# Mutating a helical minibinder against a DUF4304 domain-containing protein

The binder covers a mostly helical surface of a DUF4304 domain-containing protein from Albitalea terrae. This surface combines aliphatic and aromatic side chains with several charged ones, and the binder lies across it with two helices joined by a loop.

Target sequence: MPLVGDGPGPALPGHLEGAVSFISQTQDLRHAFDLMLRRLASEDLAPLGFRCSGHTLSRDRGDHVQHFQFQGSQGNQPDAACAWYLNCGIDLPGIPMSLRRRVAAAHPSWWGWAPHILWASRAEGLVPQLPDRWVIDHATDLDAMRSRLAEVLPAASHALDQRSRQLRRELWLFRLMAPLGRMLGPARDRT

Starting binder sequence: SRRKRREVRRLRRRAEPLFRRLLRAFVRDLSSGRSSFSPSQIRDLARHARDIFDRAMDKLERAA

Computed backbone of the complex, before any changes:
């Protein structure tokens, strides 16, 4: 009767190169997410016109700018798992900055980093069947998550395209008043 | 000039009821059905539109 080992088979040559030990499980998970997000942005989404700054992806559609923010409220919760919310927002460059700041101040605090965002929603409120949280732990397949997000963000962007057309129709008075706004000083209306 | 300021003031008086009609129509549109904005946001939008109109008219009067 052969002896049965419970350990993994021999490691493949070279697959250990570049391995990094992390000091904290919570810090490791947050760092791993950040690395995944930057690769998603630069390799998968940049060809589609997305740009990344921190935890926010942006896509300039010409007549509006779309924002996609991964919001983490903690790095140490719970039991070494990290959760992220996905917030989506629209900015309309033709609308005065002072108005955008007033409207943004009425949004929930999870959005408070971007005073120029005119309209915002959680992604799961725009695209059916999206999760309300993006959770990672040490068993999470980040390559699979990256692939999922590479499909989700363009779908959310399409939903925001539709929403932006509605917002532009709803805000017709400000578009009609644009000459008056320009008369008052373009510098005050910076996007 | 004094004459130019009077003309701008007359323009403003004639424009005011038109602007008020536009503002009411705008608020009505936003308040109907599936508005993208909450009632408090609609009030802020209306206030801001009024502010733009008033400040633009004030600027025209000062330049006259």
């Amino acid at each position: 009767m052969p002896l049965v080992g419970d350990g993994p088979g021999p490691a493949l040559p070279g697959h250990l190169e570049g391995a990094v030990s992390f000091i904290s499980q919570t810090q490791d998970l947050r760092h791993a997410f950040d690395l995944m997000l930057r690769r998603l942005a630069s390799e998968d989404l940049a060809p589609l016109g997305f740009r990344c700054s921190g935890h926010t992806l942006s896509r300039d559609r010409g007549d509006h700018v779309q924002h996609f923010q991964f919001q983490g409220s903690q790095g140490n919760q719970p039991d070494a798992a990290c959760a992220w919310y996905l917030n989506c927002g629209i900015d309309l460059p033709g609308i005065p900055m002072s108005l955008r700041r007033r409207v943004a101040a009425a949004h929930p605090s999870w959005w408070g980093w971007a005073p120029h965002i005119l309209w915002a929603s959680r992604a799961e409120g725009l695209v059916p069947q999206l999760p309300d949280r993006w959770v990672i732990d040490h068993a999470t397949d980040l390559d699979a998550m990256r692939s999922r997000l590479a499909e989700v963000l363009p779908a959310a962007s399409h939903a925001l395209d539709q929403r932006s057309r509605q917002l532009r129709r709803e805000l017709w008075l400000f578009r009609l008043m644009a000459p008056l706004g320009r008369m008052l000083g373009p510098a005050r209306d910076r996007t | 000039s004094r004459r130019k300021r009077r003309e701008v003031r007359r323009l403003r008086r004639r424009a005011e009821p038109l602007f008020r009609r536009l503002l009411r129509a705008f608020v009505r549109d936003l308040s109907s059905g599936r508005s993208s904005f909450s009632p408090s946001q609609i009030r802020d939008l209306a206030r801001h539109a009024r502010d733009i109109f008033d400040r633009a008219m004030d600027k025209l009067e000062r330049a006259a």

All structures and outcomes here come from computational prediction, and none is measured in the laboratory. Residues numbered up to 64 belong to the binder, and all higher numbers to the target. Each trial mutates the running best, initially the starting binder, and is compared with it. Mutations come in groups, so any explanation that singles one out is an inference.

## Trial 1

L30->H + H48->G + M57->F is computed to be favorable and becomes the running best. In the first helix, H30 keeps leucine's packing against E170 and adds a hydrogen bond to its backbone. In the second, H48 hydrogen-bonds to S98 and rests on S98, L99 and F174, whereas G48 only grazes R102. M57 skims L180, and F57 makes no lasting contact.

Elsewhere, F37 gains packing on V103, and Q41 meets A106 and bonds to its backbone. The D44–R102 salt bridge is lost, as are the F26–L171 and L45–L99 contacts. Removing the bulk at position 48 may let the second helix settle differently, although the new H30 bond could equally account for the gain.

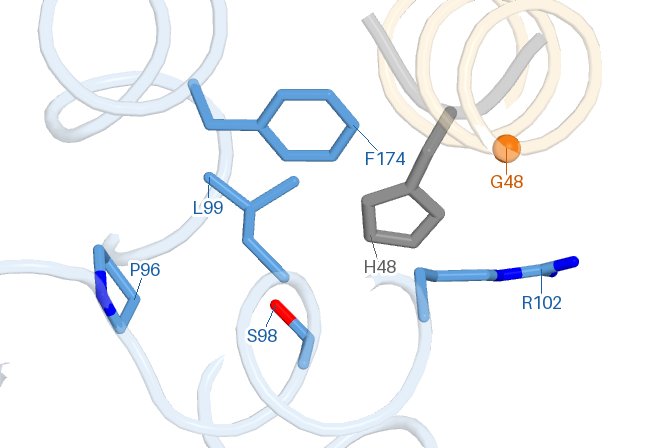
H48->G near target S98, L99, R102 and F174, with the old side chain gray, the new one orange and target residues blue. Each close-up shows one of several predicted models, with close polar atoms joined by dashes; the text goes by what most predictions agree on, which may be fewer bonds.

## Trial 2

L23->Q + S36->G + R55->M is much less likely to bind, by the model, and is dropped. The variant has no reliable predicted placement, so only the earlier contacts can be examined. Loop residue S36 hydrogen-bonds to R163, Q166 and E170, and glycine both removes its hydroxyl and loosens the backbone. L23 hardly reaches L173, while R55 lies against L184 and near the like-charged R102. Any relief of that repulsion appears insufficient.

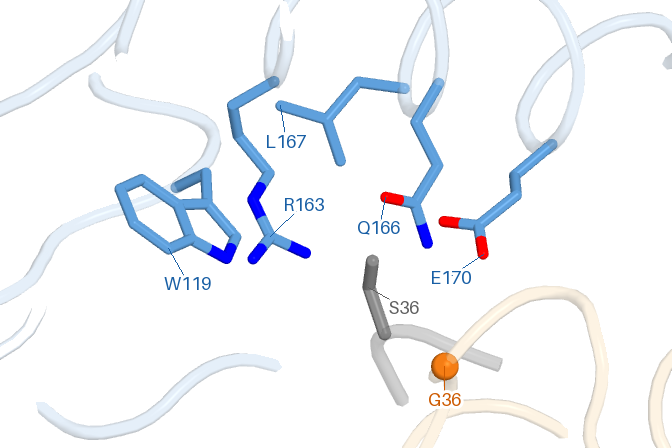
S36->G overlaid on the earlier pose, with target R163, Q166 and E170.

## Trial 3

L22->R + F37->V + L45->H is computed to be strongly unfavorable, and the running best stands. No dependable complex emerges. In the running best, L22 lies on W172 and L176, F37 on V103, H107, L167 and L171, and L45 on V103, A106 and F174. These largely nonpolar surfaces probably accommodate a charge, a shortened side chain and a polar ring poorly.

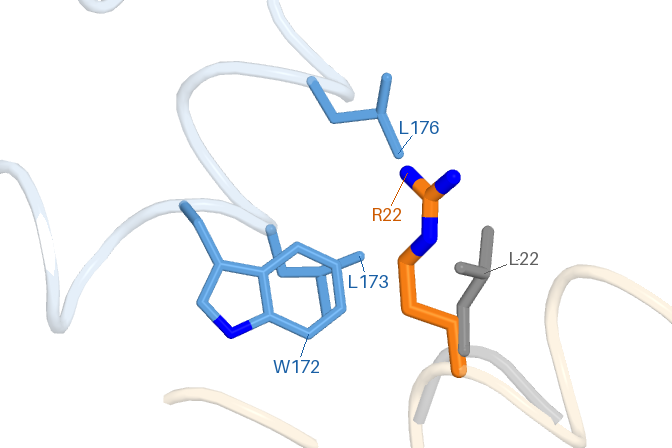
L22->R overlaid on the earlier pose, with target W172, L173 and L176.

## Trial 4

With D29->L + F37->Y + I52->V, the binder is far less likely to bind, by the model, and the set is discarded. Its position on the target is uncertain. Leucine cannot reproduce the hydrogen bond from D29 to W172, and tyrosine brings a hydroxyl to the mostly nonpolar site of F37. Valine shortens a side chain that reaches L99, M177, L180 and L184. Any of these could contribute.

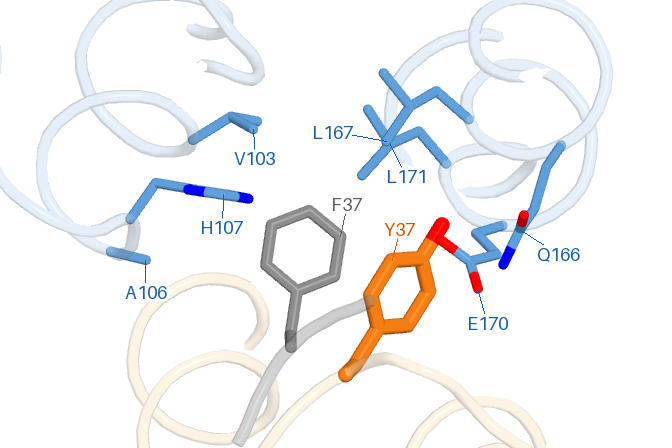
F37->Y overlaid on the earlier pose, with target V103, H107, L167 and L171.

## Trial 5

L18->I + D44->W + I52->Q is more likely to bind, by the model, and is carried forward as the running best. Position 18 has no steady contact with either side chain. D44 touches A106, whereas W44 lies against R102, where an indole can offer a broad face to arginine. Q52 gives up isoleucine's contacts with L99, L180 and L184, but stays on M177, reaches G181 and hydrogen-bonds to the M177 backbone. A neutral amide may suit this spot because it can both pack and satisfy a backbone group.

Q41 also moves its hydrogen bond from the backbone of A106 to that of V103, on which it now packs. F26 trades F174 for L171, and A49 leaves M177.

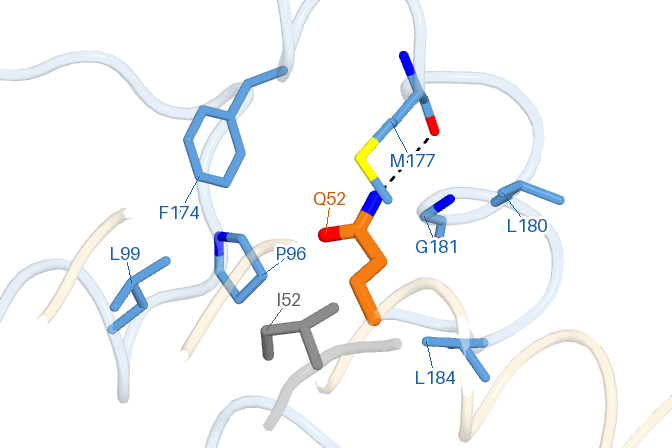
I52->Q with target L99, M177, L180, G181 and L184.

## Trial 6

F19->W + H30->R + S36->R is computed to be highly unfavorable and is not kept. The model finds no convincing arrangement. H30 and S36 both hydrogen-bond to E170, and although arginine complements glutamate in charge, it may be too long to preserve that close fit. R36 could also be repelled by R163. Tryptophan enlarges the ring that F19 sets against M177.

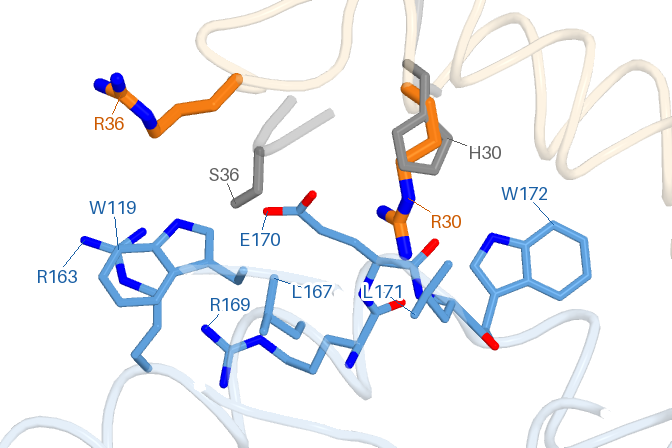
S36->R and H30->R overlaid on the earlier pose, with target R163, R169 and E170.

## Trial 7

By the model, L22->F + F26->N + A56->G is much less likely to bind, so the running best is unchanged. The variant cannot be placed with confidence. F26 spreads over L171, W172 and L173, a surface that the small, polar asparagine is unlikely to cover. F22 changes the shape presented to W172 and L176, while G56 removes the methyl group touching L180 and may weaken the helix.

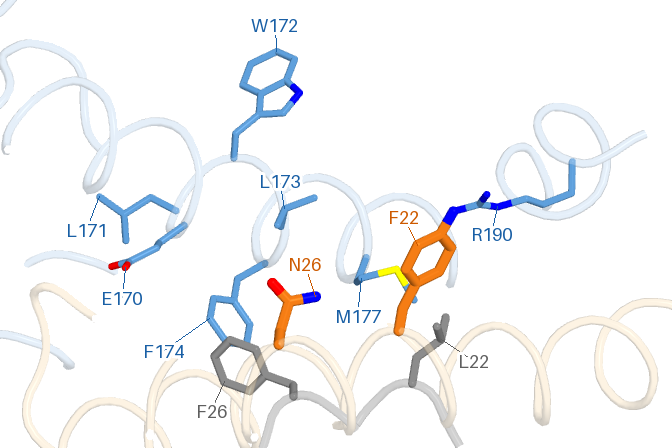
F26->N and L22->F with target L171, W172, L173 and M177.

## Trial 8

F19->W + L22->Y + F37->R is set aside after being computed to be very unfavorable. Its binding mode is unresolved. Larger aromatics may crowd the places where F19 meets M177 and L22 meets W172 and L176. Arginine also puts a charge where F37 sits among V103, L167 and L171, none of which can neutralize it.

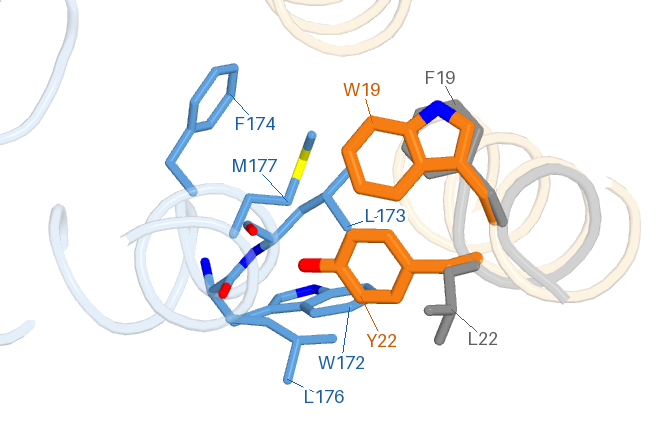
L22->Y and F19->W overlaid on the earlier pose, with target W172, L176 and M177.

## Trial 9

H30->K + F37->L + Q41->L leaves the binder far less likely to bind, by the model, and is dropped. No trustworthy pose results. Q41 packs against V103, A106 and H107, and leucine cannot make its hydrogen bond to the V103 backbone. Flexible lysine replaces the ring at E170, and L37 is smaller than phenylalanine. Greasy character alone may not be enough around V103.

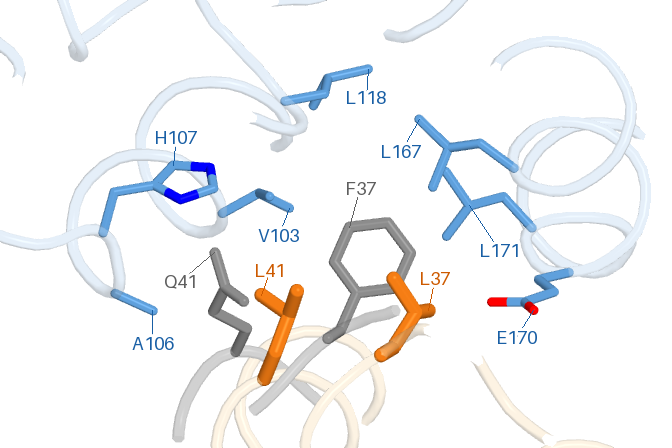
F37->L and Q41->L with target V103, A106, H107, L167 and L171.

## Trial 10

L22->I + R34->E + F53->M is computed to be strongly unfavorable and is not adopted. I22 retains W172 but loses L176. Position 34 only brushes Q166 and E170 before and after, as position 53 does M177 and L180. A25 loses W172, and Q41 loses both its packing and its bond to V103, while A49 regains M177 and D51 forms a salt bridge with R102. These modest shifts do not fully explain so large a decline, though a negative charge near E170 may add to it.

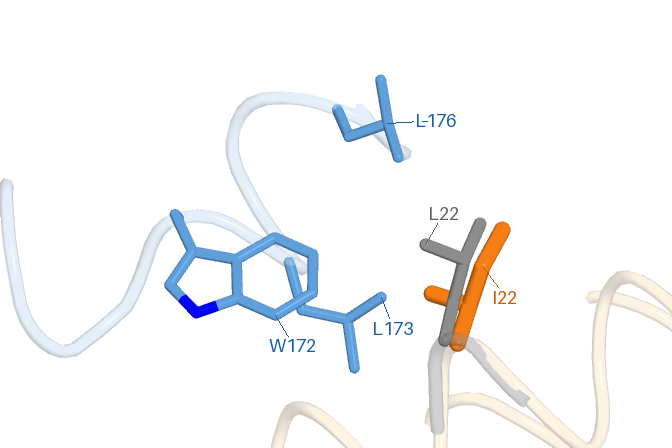
L22->I with target W172, L173 and L176.

## Trial 11

The combination L22->I + S36->P + K59->R is much less likely to bind, by the model, and the running best remains. The predicted docking is unreliable. Proline lacks both the hydroxyl and the backbone NH of S36, which bonds to E170 through side chain and backbone. Isoleucine again alters the branching beside W172 and L176, and arginine may disturb the way K59 lies on M183 and bonds to its backbone.

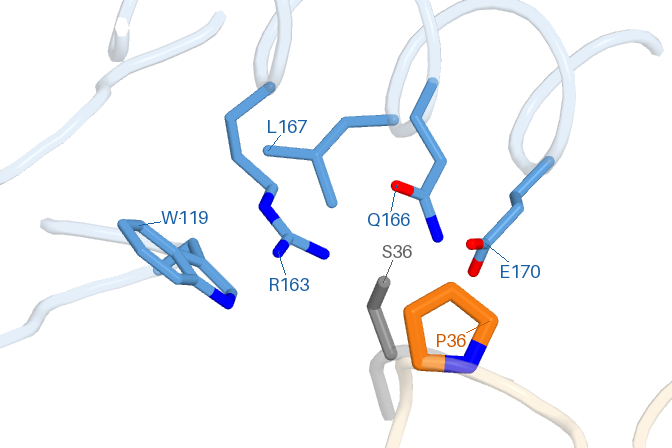
S36->P overlaid on the earlier pose, with target R163, Q166 and E170.

## Trial 12

F26->Y + H30->F + S36->V is computed to be unfavorable by a wide margin and is discarded. Y26 keeps W172 and L173, exchanges L171 for E170 and bonds to the E170 backbone. F30 packs on R169, E170 and W172 but lacks histidine's hydrogen bond. V36 keeps its backbone bond to E170, loses the side-chain one, and packs on W119, R163, Q166 and E170.

S35 gains a bond to E170, W44 reaches A106, and the Q41 bond returns from V103 to A106. Meanwhile, A25 and D29 lose their hold on W172. The added packing apparently cannot replace the original polar contacts.

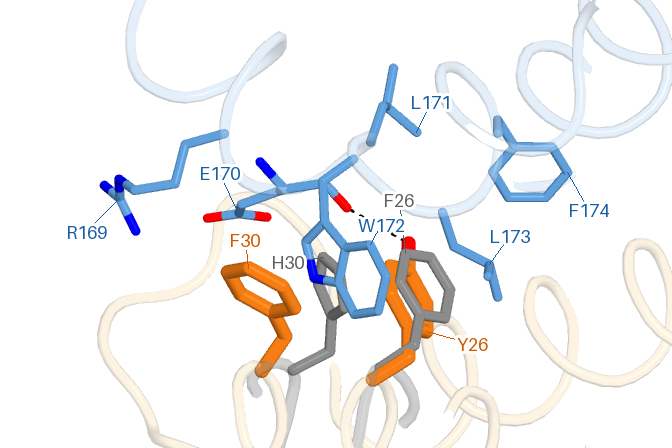
F26->Y and H30->F with target R169, E170, L171, W172 and L173.

## Trial 13

L22->M + S36->W + Q52->V is far less likely to bind, by the model, and goes no further. No well-defined complex is obtained. Tryptophan may be too bulky for the place of S36 beside E170, and valine cannot form the bond from Q52 to the M177 backbone. Methionine stays nonpolar at W172 and L176 but is more flexible than leucine.

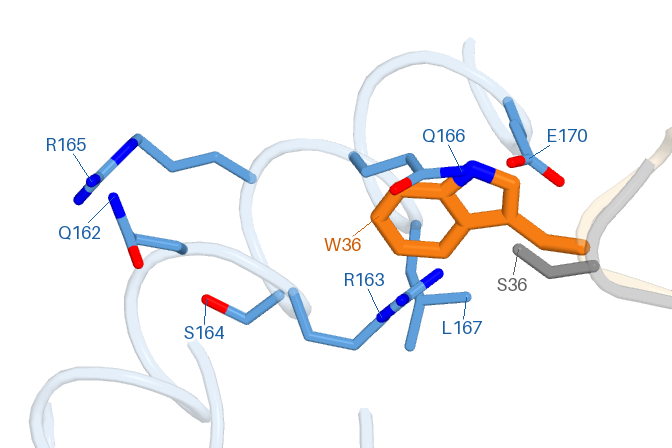
S36->W overlaid on the earlier pose, with target R163, Q166, L167 and E170.

## Trial 14

For L22->I + S36->E + W44->M, the change is computed to be highly unfavorable, and it is not retained. The binder's location is again uncertain. Glutamate at position 36 would face E170, plausibly turning a hydrogen bond into repulsion. M44 removes the aromatic face against R102, and I22 may again fall short of L176.

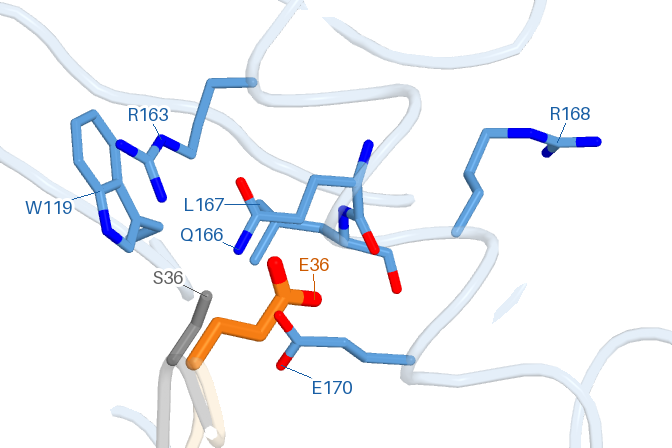
S36->E overlaid on the earlier pose, with target R163, Q166 and E170.

## Trial 15

Q41->N + L45->V + F53->S is much less likely to bind, by the model, and is dropped. All three side chains shrink, and no reliable pose remains. Asparagine may not reach the V103 backbone, and valine may leave a gap where L45 meets V103, L171 and F174. F53 scarcely contacts M177 and L180, so its loss might matter more to the binder's own fold.

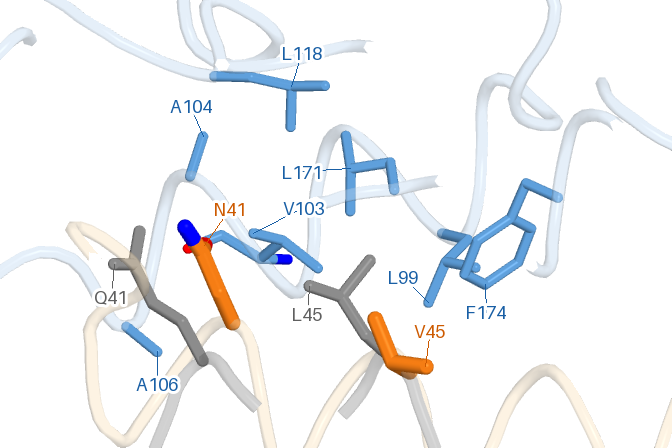
L45->V and Q41->N overlaid on the earlier pose, with target V103, A106, L171 and F174.

## Trial 16

F26->I + D29->A + A56->M is computed to be very unfavorable, leaving the running best in place. The model cannot settle on a placement. W172 stands to lose both the ring of F26 and the hydrogen bond from D29. Methionine may also be too large for the close approach of A56 to L180.

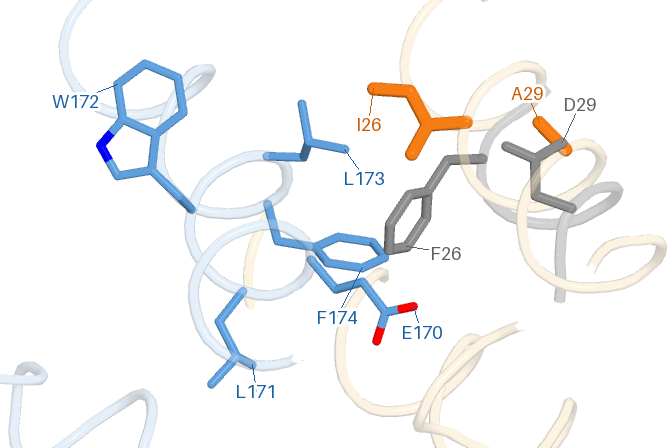
F26->I and D29->A with target L171, W172 and L173.

## Trial 17

F19->G + Q52->E + L60->M is far less likely to bind, by the model, and is not kept. G19 loses contact with M177. E52 packs on L99 and M177 and bonds to S98, but gives up G181 and the bond to the M177 backbone, where a carboxylate cannot act as donor. M60 moves from M183 to L184, G185 and P186.

New contacts of F26 with F174, S36 with R163 and W44 with A105 accompany the loss of Q41–V103 and L45–L171. A weaker grip on M177 is a plausible cause of the decline.

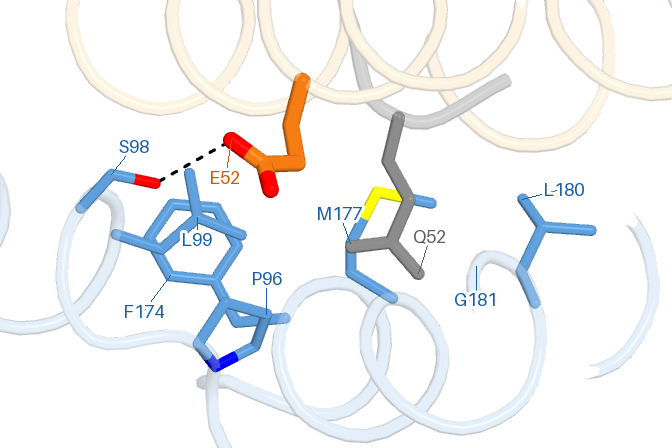
Q52->E with target S98, L99, M177 and G181.

## The final design

The overall best is the trial 5 design, carrying L18->I + L30->H + D44->W + H48->G + I52->Q + M57->F. By the model, it is far more likely to bind than the starting binder, and its interface is predicted with confidence.

Final binder sequence: SRRKRREVRRLRRRAEPIFRRLLRAFVRDHSSGRSSFSPSQIRWLARGARDQFDRAFDKLERAA

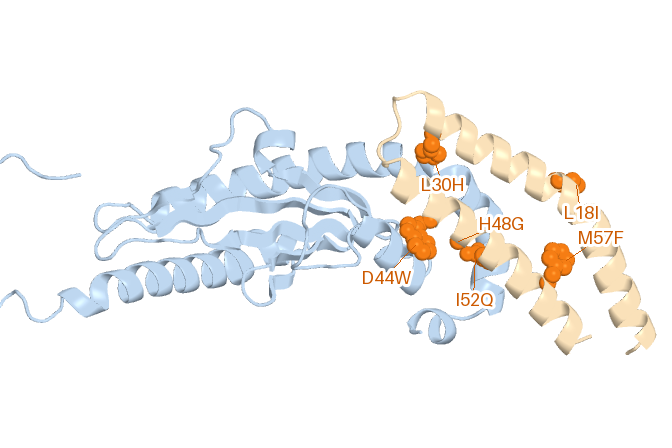
The final complex, with the target pale blue, the binder pale orange and side chains that differ from the start as orange spheres.

## What the predictions favor

No mutation is tested alone, so these preferences are provisional. The predictions favor a nonpolar center, with F19 on M177, L22 on W172 and L176, F26 across L171 to L173, and F37 and L45 around V103 and L171. Small A49 and A56 fit against F174 and L180, while K59 and L60 cover M183.

Around this center, they favor well-placed hydrogen bonds: D29 to W172, compact H30 and S36 to E170, and glutamines at 41 and 52 to the backbones of V103 and M177. Tryptophan at 44 beside R102 and glycine at 48 both belong to favorable sets.

The predictions argue against adding charge to the nonpolar center or resizing its side chains, and even conservative replacements of L22 and F37 appear only in unfavorable sets. They also argue against replacing S36 or trading the surrounding hydrogen bonds for extra hydrophobic bulk.